Interviewer: What surface does this nanobody cover on its target, an ImmA/IrrE family metallo-endopeptidase from Oerskovia?

The target sequence is: MYDLIEHAESLGLGVQFDDLGARHAHIRDDDVVVINDARSYLLQRAALAHECGHRAHRHVHAVGARETRQEWQADEYAANLLFGPGEYARAEGMYGPDIALLARELGVPARLVLAWRRAWSANLSRALLN

The starting nanobody is: QVQLVQSGGGLVQAGGSLRLSCAASVRLSGLFNMGWYRQAPGKQRELVADIRILGYTYYADSGKGRFTISRDNAKNTVYLQMNRLKPEDTAVYYCHARTPYGSGTEAWGQGTQVTVSS

Computed backbone of the complex, before any changes:
Amino acid sequence: MYDLIEHAESLGLGVQFDDLGARHAHIRDDDVVVINDARSYLLQRAALAHECGHRAHRHVHAVGARETRQEWQADEYAANLLFGPGEYARAEGMYGPDIALLARELGVPARLVLAWRRAWSANLSRALLN
Amino acid sequence: QVQLVQSGGGLVQAGGSLRLSCAASVRLSGLFNMGWYRQAPGKQRELVADIRILGYTYYADSGKGRFTISRDNAKNTVYLQMNRLKPEDTAVYYCHARTPYGSGTEAWGQGTQVTVSS
């Protein structure tokens, strides 16, 4: 957790923890991200990494297709913070492509494994065809 | 677009050492990771070592214990120190980085030949 807090601070975010009921996180007007500490450690890390993604991309409130793209970008950012290509390749070599097993091995929510696969597959294909 | 410029490499006798360098055109804090892949003739490109923005390192089994990845943020440069080199380490080594912008945008260095003679 301390590693992510330092990263968030480097992006200009403050970090606080509180019980948020059903919400995973929210950002205050003073650039403080509040993380729901009623969630597991895994989910708290994922939520903070995701909010770092919104800040790094300078996302503003959006709806529809723009919101969907922003959420994809934030999840991609979060995946790349929380694991790398080496960790992913080792996990896939051990357990195959099963998303649930990979998410457990990598210690992240399944949606971040999916975000990684989407981005990695497209980028690897582009690099090999060049 | 991120550019990666490699230096180092060359011919070395088995048991020797080499240091590869890769300079990025952007600050390293603007990259998720940097590292090296290698490709021997007739083989698939494989990950050798990687360093992530949060400072975590990964080493493939083929170089674990012999290779060390490090970074110098002031120079926007990542290094691969390769010790106790073996003929099996002979390959073209490619610097690689992922960026936070765009859908998993990657950058590749130009490649450098490493040849380890017995």

Designer: A mostly helical patch. It takes in the target's Asp3 and His7, the stretch from Tyr77 to Glu87 with its short loop, and the helix bearing Trp120 and Asn123. The structures here are modelled, so every binding effect is a prediction rather than a measurement. Numbering is sequential along each chain, not an antibody scheme. Mutations are always in the binder, and the partners they touch belong to the target.

Interviewer: Does Arg98→Leu/Glu106→Trp, in CDR3, strengthen predicted binding?

Designer: Yes, it does, and both mutations carry forward. Arg98 hydrogen-bonds to Asn80 and lies against Trp120, whereas leucine only grazes Asn80 and Asn123. Trp106 rests on Asn123, as the glutamate does. Uncharged side chains may be easier to bury here, but neither mutation can be credited alone.

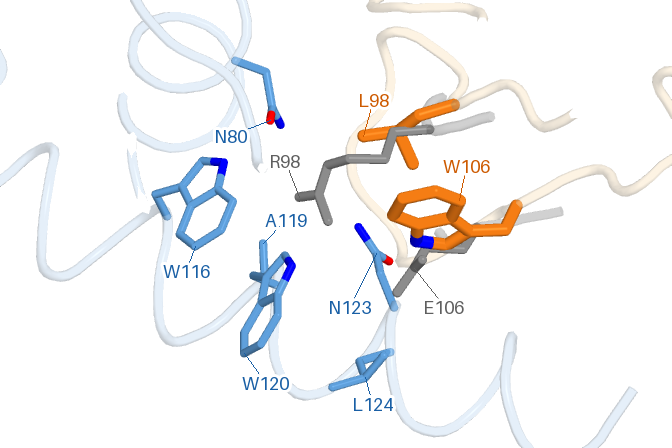
Arg98→Leu/Glu106→Trp near the target's Asn80, Trp120 and Asn123, with old side chains gray, new ones orange and target residues blue. In every panel, a dashed line is a polar contact in that particular model; a bond that most other predictions lack is treated as absent in the text.

Interviewer: Is modelled binding enhanced by Asp50→Gly in CDR2?

Designer: No, it is diminished, so Asp50 stays. The aspartate only brushes Pro85, and glycine makes no lasting contact. So small a loss explains little, though glycine might loosen the binder's backbone.

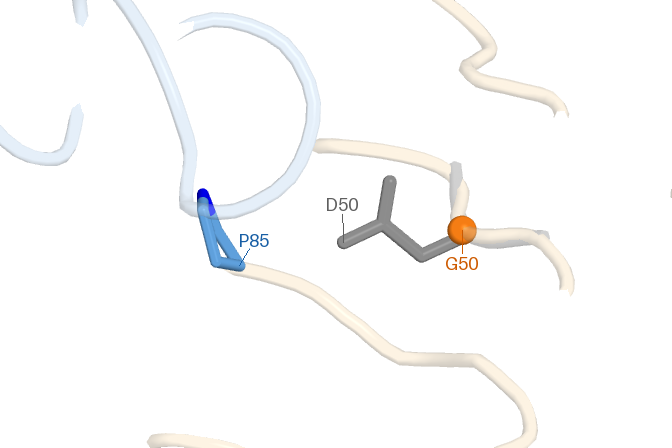
Asp50→Gly beside the target's Pro85.

Interviewer: How does Pro100→Ala in CDR3 rate: helps, hurts or neutral?

Designer: It is predicted to help, and joins the best design so far. Proline sits against Tyr77, while alanine hardly reaches it, so the contacts don't explain the gain. Removing proline's backbone constraint may let the loop settle better.

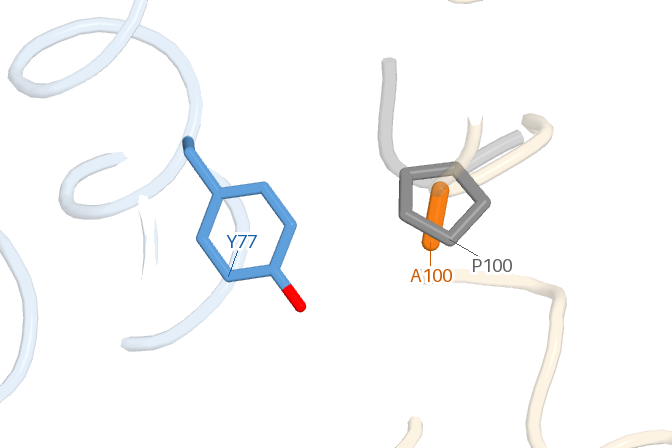
Pro100→Ala beside the target's Tyr77.

Interviewer: Is the Arg52→Ser/Trp106→Pro variant expected to bind more tightly than the best design so far?

Designer: No, much less tightly in the model. Arg52, in CDR2, hydrogen-bonds to the backbone of Leu81 and Leu82, lies against Phe83 and forms a salt bridge with Glu87. Serine just touches Pro85. Proline gives up the tryptophan's contacts with Trp120 and Asn123, and the binder shifts position. Either loss could be responsible.

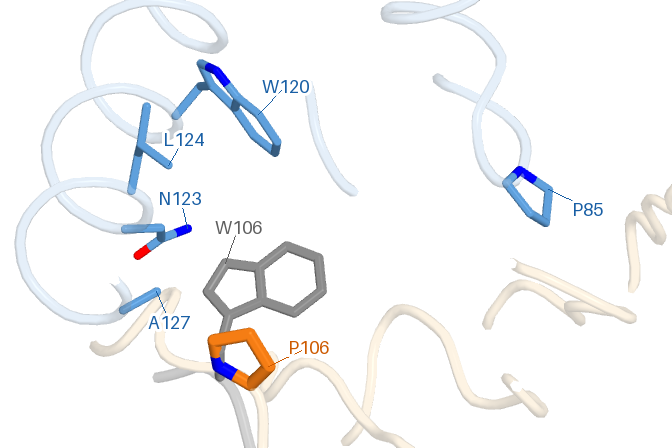
Trp106→Pro, with the target's Trp120, Asn123, Leu124 and Ala127.

Interviewer: What verdict would you give Phe32→Ile in CDR1?

Designer: Unfavourable; predicted binding goes down. Both side chains meet Tyr77, Asn80 and Leu81, but a branched chain probably fits them less well than a flat ring. Nearby, the binder's Leu54 loses touch with Leu4, and Arg52 no longer lies against Glu87.

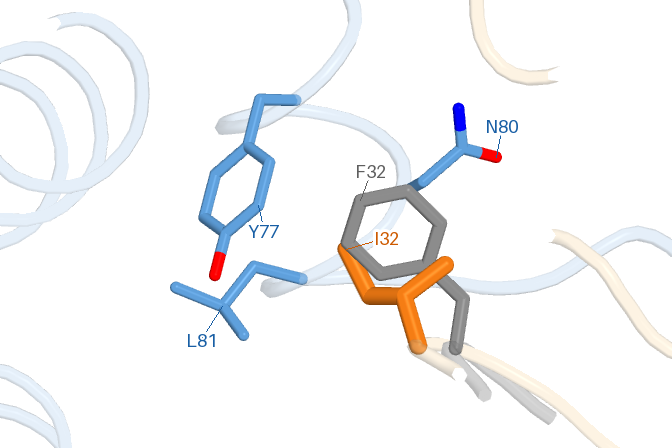
Phe32→Ile among the target's Tyr77, Asn80 and Leu81.

Interviewer: Does Leu54→Ala in CDR2 strengthen binding in the model?

Designer: No, predicted binding gets much weaker. Leucine nestles among Asp3, Leu4, His7 and Leu81, spanning separate target helices. Alanine only skims Asp3, presumably leaving that partly hydrophobic surface uncovered.

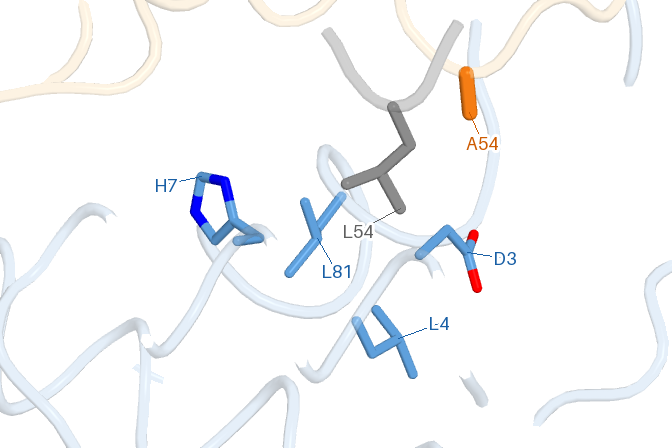
Leu54→Ala with the target's Asp3, Leu4, His7 and Leu81.

Interviewer: Is predicted binding enhanced by Tyr58→Ile, also in CDR2?

Designer: No, it is greatly diminished. Tyrosine lies over Gly86 and Arg90. Isoleucine reaches both, plus Glu87, but the binder's Arg52 loses its packing against Glu87, and Tyr56 its packing against Asp3. Glycine leaves the target's backbone exposed, and a flat ring may suit that surface better.

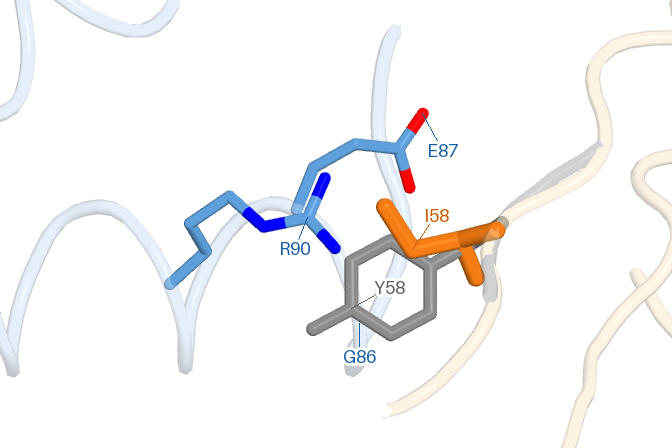
Tyr58→Ile near the target's Gly86, Glu87 and Arg90.

Interviewer: How would you rate Leu98→Val in CDR3?

Designer: Neutral in the prediction, so leucine stays. Leucine grazes Asn80 and Asn123, valine only Asn80, and the binder's Trp106 gains a backbone hydrogen bond to Asn123. With such light contact, either aliphatic side chain seems to serve.

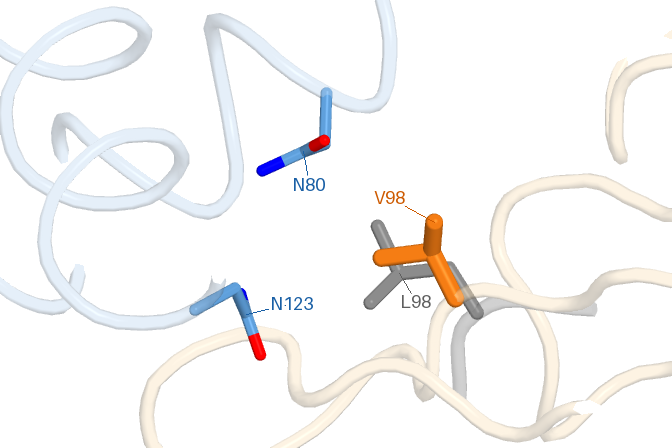
Leu98→Val near the target's Asn80 and Asn123.

Interviewer: Does the model have Arg52→Met/Ala100→Leu binding more tightly than the best design so far?

Designer: No, less tightly. Methionine lies against Phe83 and Gly84 but cannot supply arginine's hydrogen bonds or salt bridge. Leu100 adds contact with Tyr77 and Asn80, and the binder's Asp50 gains a hydrogen bond to the Gly86 backbone. The lost arginine interactions may outweigh those gains, though the mutations aren't separated here.

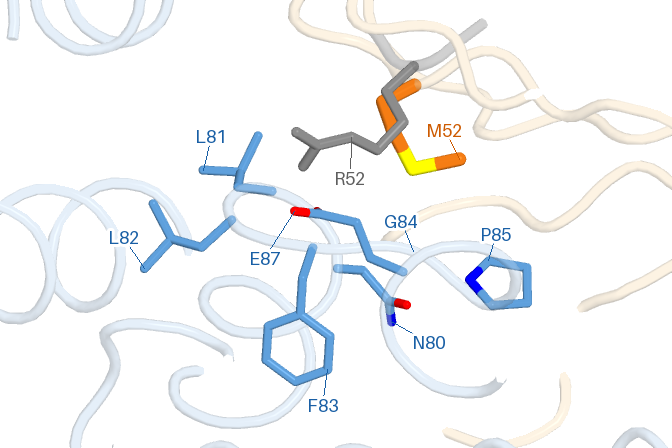
Arg52→Met beside the target's Leu81, Leu82, Phe83, Gly84 and Glu87.

Interviewer: What is your verdict on Phe32→Arg?

Designer: Strongly unfavourable; predicted binding falls far. The model finds no reliable placement for this variant, so its contacts can't be described. A charged side chain plausibly suits the phenylalanine's spot against Tyr77, Asn80 and Leu81 poorly.

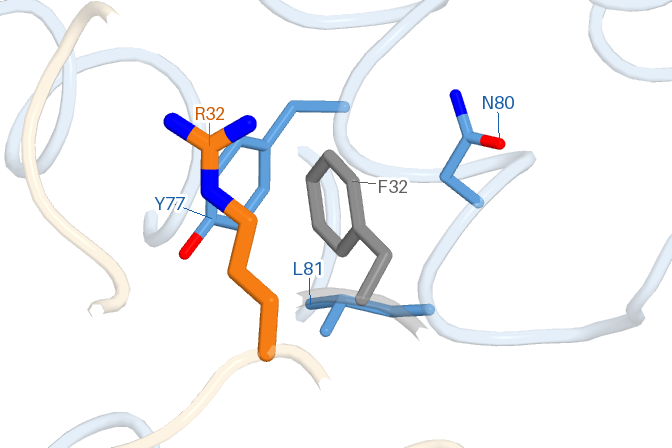
Phe32→Arg with the target's Tyr77, Asn80 and Leu81.

Interviewer: Does Asp50→Glu/Arg52→His strengthen modelled binding?

Designer: No, it gets much weaker. Glu50 only brushes Pro85, without the aspartate's closeness to the like-charged Glu87. Histidine hydrogen-bonds to the backbone of Asn80 and Phe83 and touches Leu81 and Pro85, but the salt bridge is gone. Backbone hydrogen bonds alone may not replace arginine, though Glu50 could share the blame.

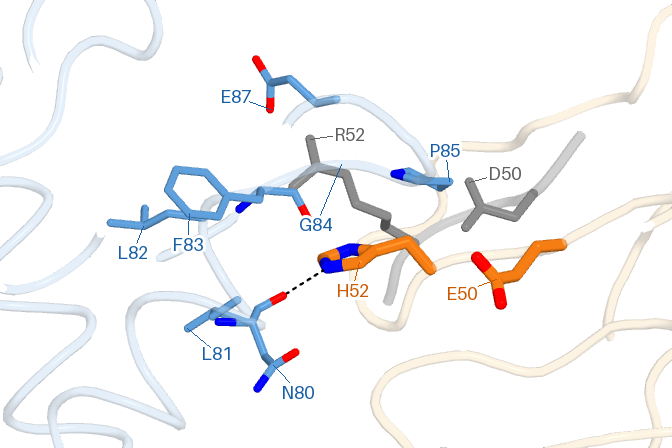
Asp50→Glu/Arg52→His near the target's Asn80, Phe83, Pro85 and Glu87.

Interviewer: Is predicted binding enhanced by Arg52→Asn?

Designer: No, it is sharply diminished, and this variant isolates the position. Asparagine scarcely reaches Leu81, giving up both the backbone hydrogen bonds and the Glu87 salt bridge. The site appears to need arginine's length and positive charge together.

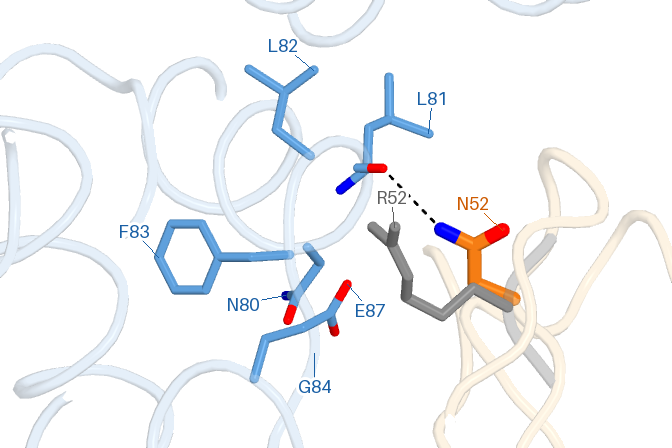
Arg52→Asn with the target's Leu81, Leu82, Phe83 and Glu87.

Interviewer: Rate Phe32→Met/Tyr58→Thr: helps, hurts or neutral?

Designer: It hurts predicted binding. Methionine keeps the phenylalanine's partners, Tyr77, Asn80 and Leu81, while threonine keeps Gly86 but loses Arg90. Either missing ring could matter. The drop is smaller than with Tyr58→Ile alone, which the contacts don't clearly explain.

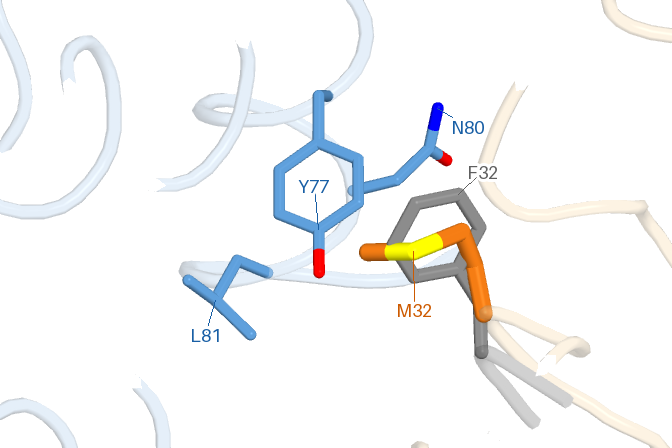
Phe32→Met among the target's Tyr77, Asn80 and Leu81.

Interviewer: Is the Asn33→Tyr variant, in CDR1, expected to bind more tightly than the best design so far?

Designer: Yes, the model has it binding more tightly, and it carries forward. Asparagine hardly meets Pro85, whereas tyrosine rests against it, and aromatic rings often pair well with proline. CDR3 may benefit too, since the binder's Gly104 and Trp106 gain backbone hydrogen bonds to Arg126 and Asn123, respectively.

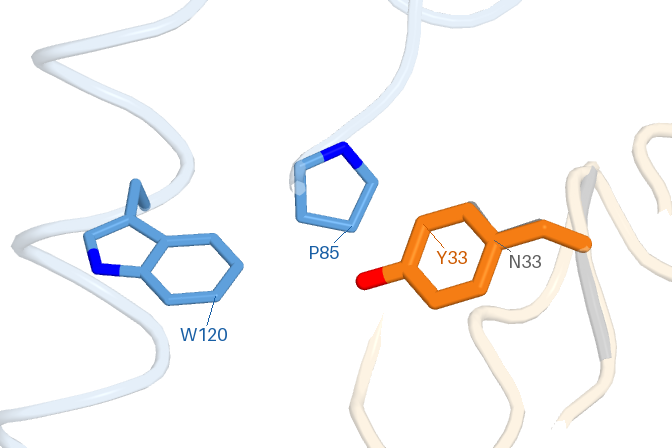
Asn33→Tyr near the target's Pro85 and Trp120.

Interviewer: What verdict does Phe32→Ala get?

Designer: Unfavourable; predicted binding drops steeply. Alanine keeps Asn80 but loses Tyr77 and Leu81. Farther off, the binder's Trp106 loses Leu124, Ala127 and its hydrogen bond to Asn123, suggesting that the phenylalanine helps seat the wider interface.

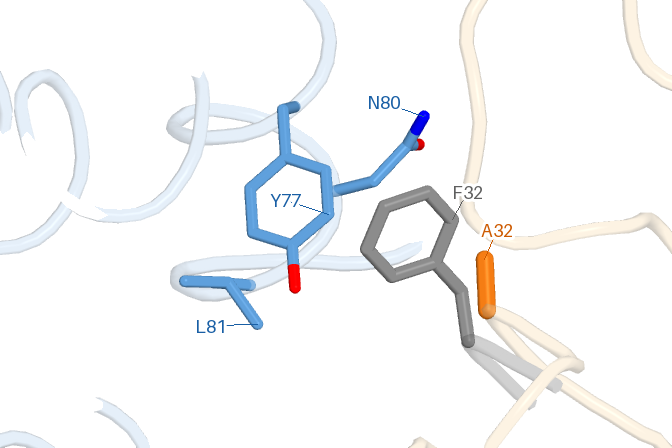
Phe32→Ala with the target's Tyr77, Asn80 and Leu81.

Interviewer: Does Tyr56→Lys/Ala100→Arg strengthen predicted binding?

Designer: No, it stays about the same, so neither is kept. In CDR2, lysine trades the tyrosine's hydrogen bond to Asp3 for a salt bridge with Glu87. Arg100 goes beyond alanine's faint contact, lying against His7 and Tyr77 and hydrogen-bonding to the latter. Gains and losses may cancel, or both mutations may matter little.

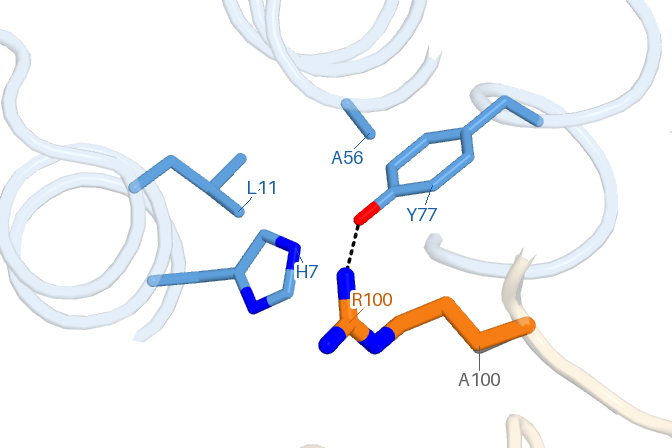
Ala100→Arg near the target's His7 and Tyr77.

Interviewer: Which design comes out best overall?

Designer: The one carrying Asn33→Tyr/Arg98→Leu/Pro100→Ala/Glu106→Trp. It is predicted to bind far better than the starting nanobody, with a confidently modelled interface.

Its sequence is: QVQLVQSGGGLVQAGGSLRLSCAASVRLSGLFYMGWYRQAPGKQRELVADIRILGYTYYADSGKGRFTISRDNAKNTVYLQMNRLKPEDTAVYYCHALTAYGSGTWAWGQGTQVTVSS

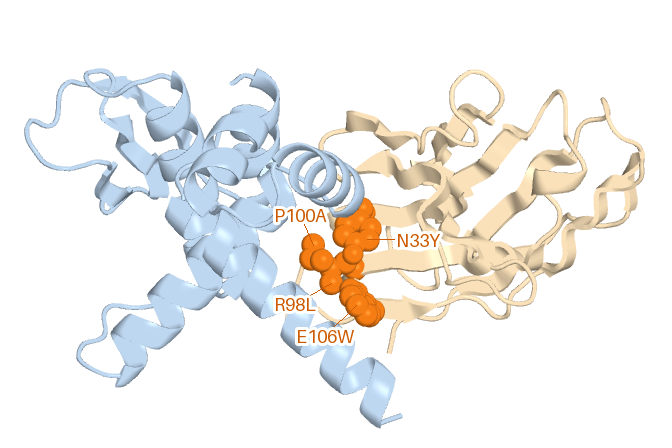
The final complex, with the target pale blue, the binder pale orange and side chains that differ from the start shown as orange spheres.

Interviewer: What does this target want from a binder?

Designer: The predictions favor a long, positive arginine at binder position 52, reaching the target's Glu87 and the backbone of Leu81 and Leu82. Around it they favor a bulky hydrophobic leucine at 54, against Leu4, His7 and Leu81, and aromatic rings: Phe32 against Tyr77 and Leu81, Tyr33 on Pro85, and Tyr58 over Gly86 and Arg90.

In CDR3 they favor Trp106 along the helix from Trp120 to Ala127, paired with leucine or valine at 98, and alanine over proline at 100. They argue against replacing Arg52, shrinking Leu54, putting glycine at 50, or giving up the rings at 32 and 58, especially for a tiny or charged side chain at 32. Touching the same target residues is not enough, since shape and chemistry appear to matter as well.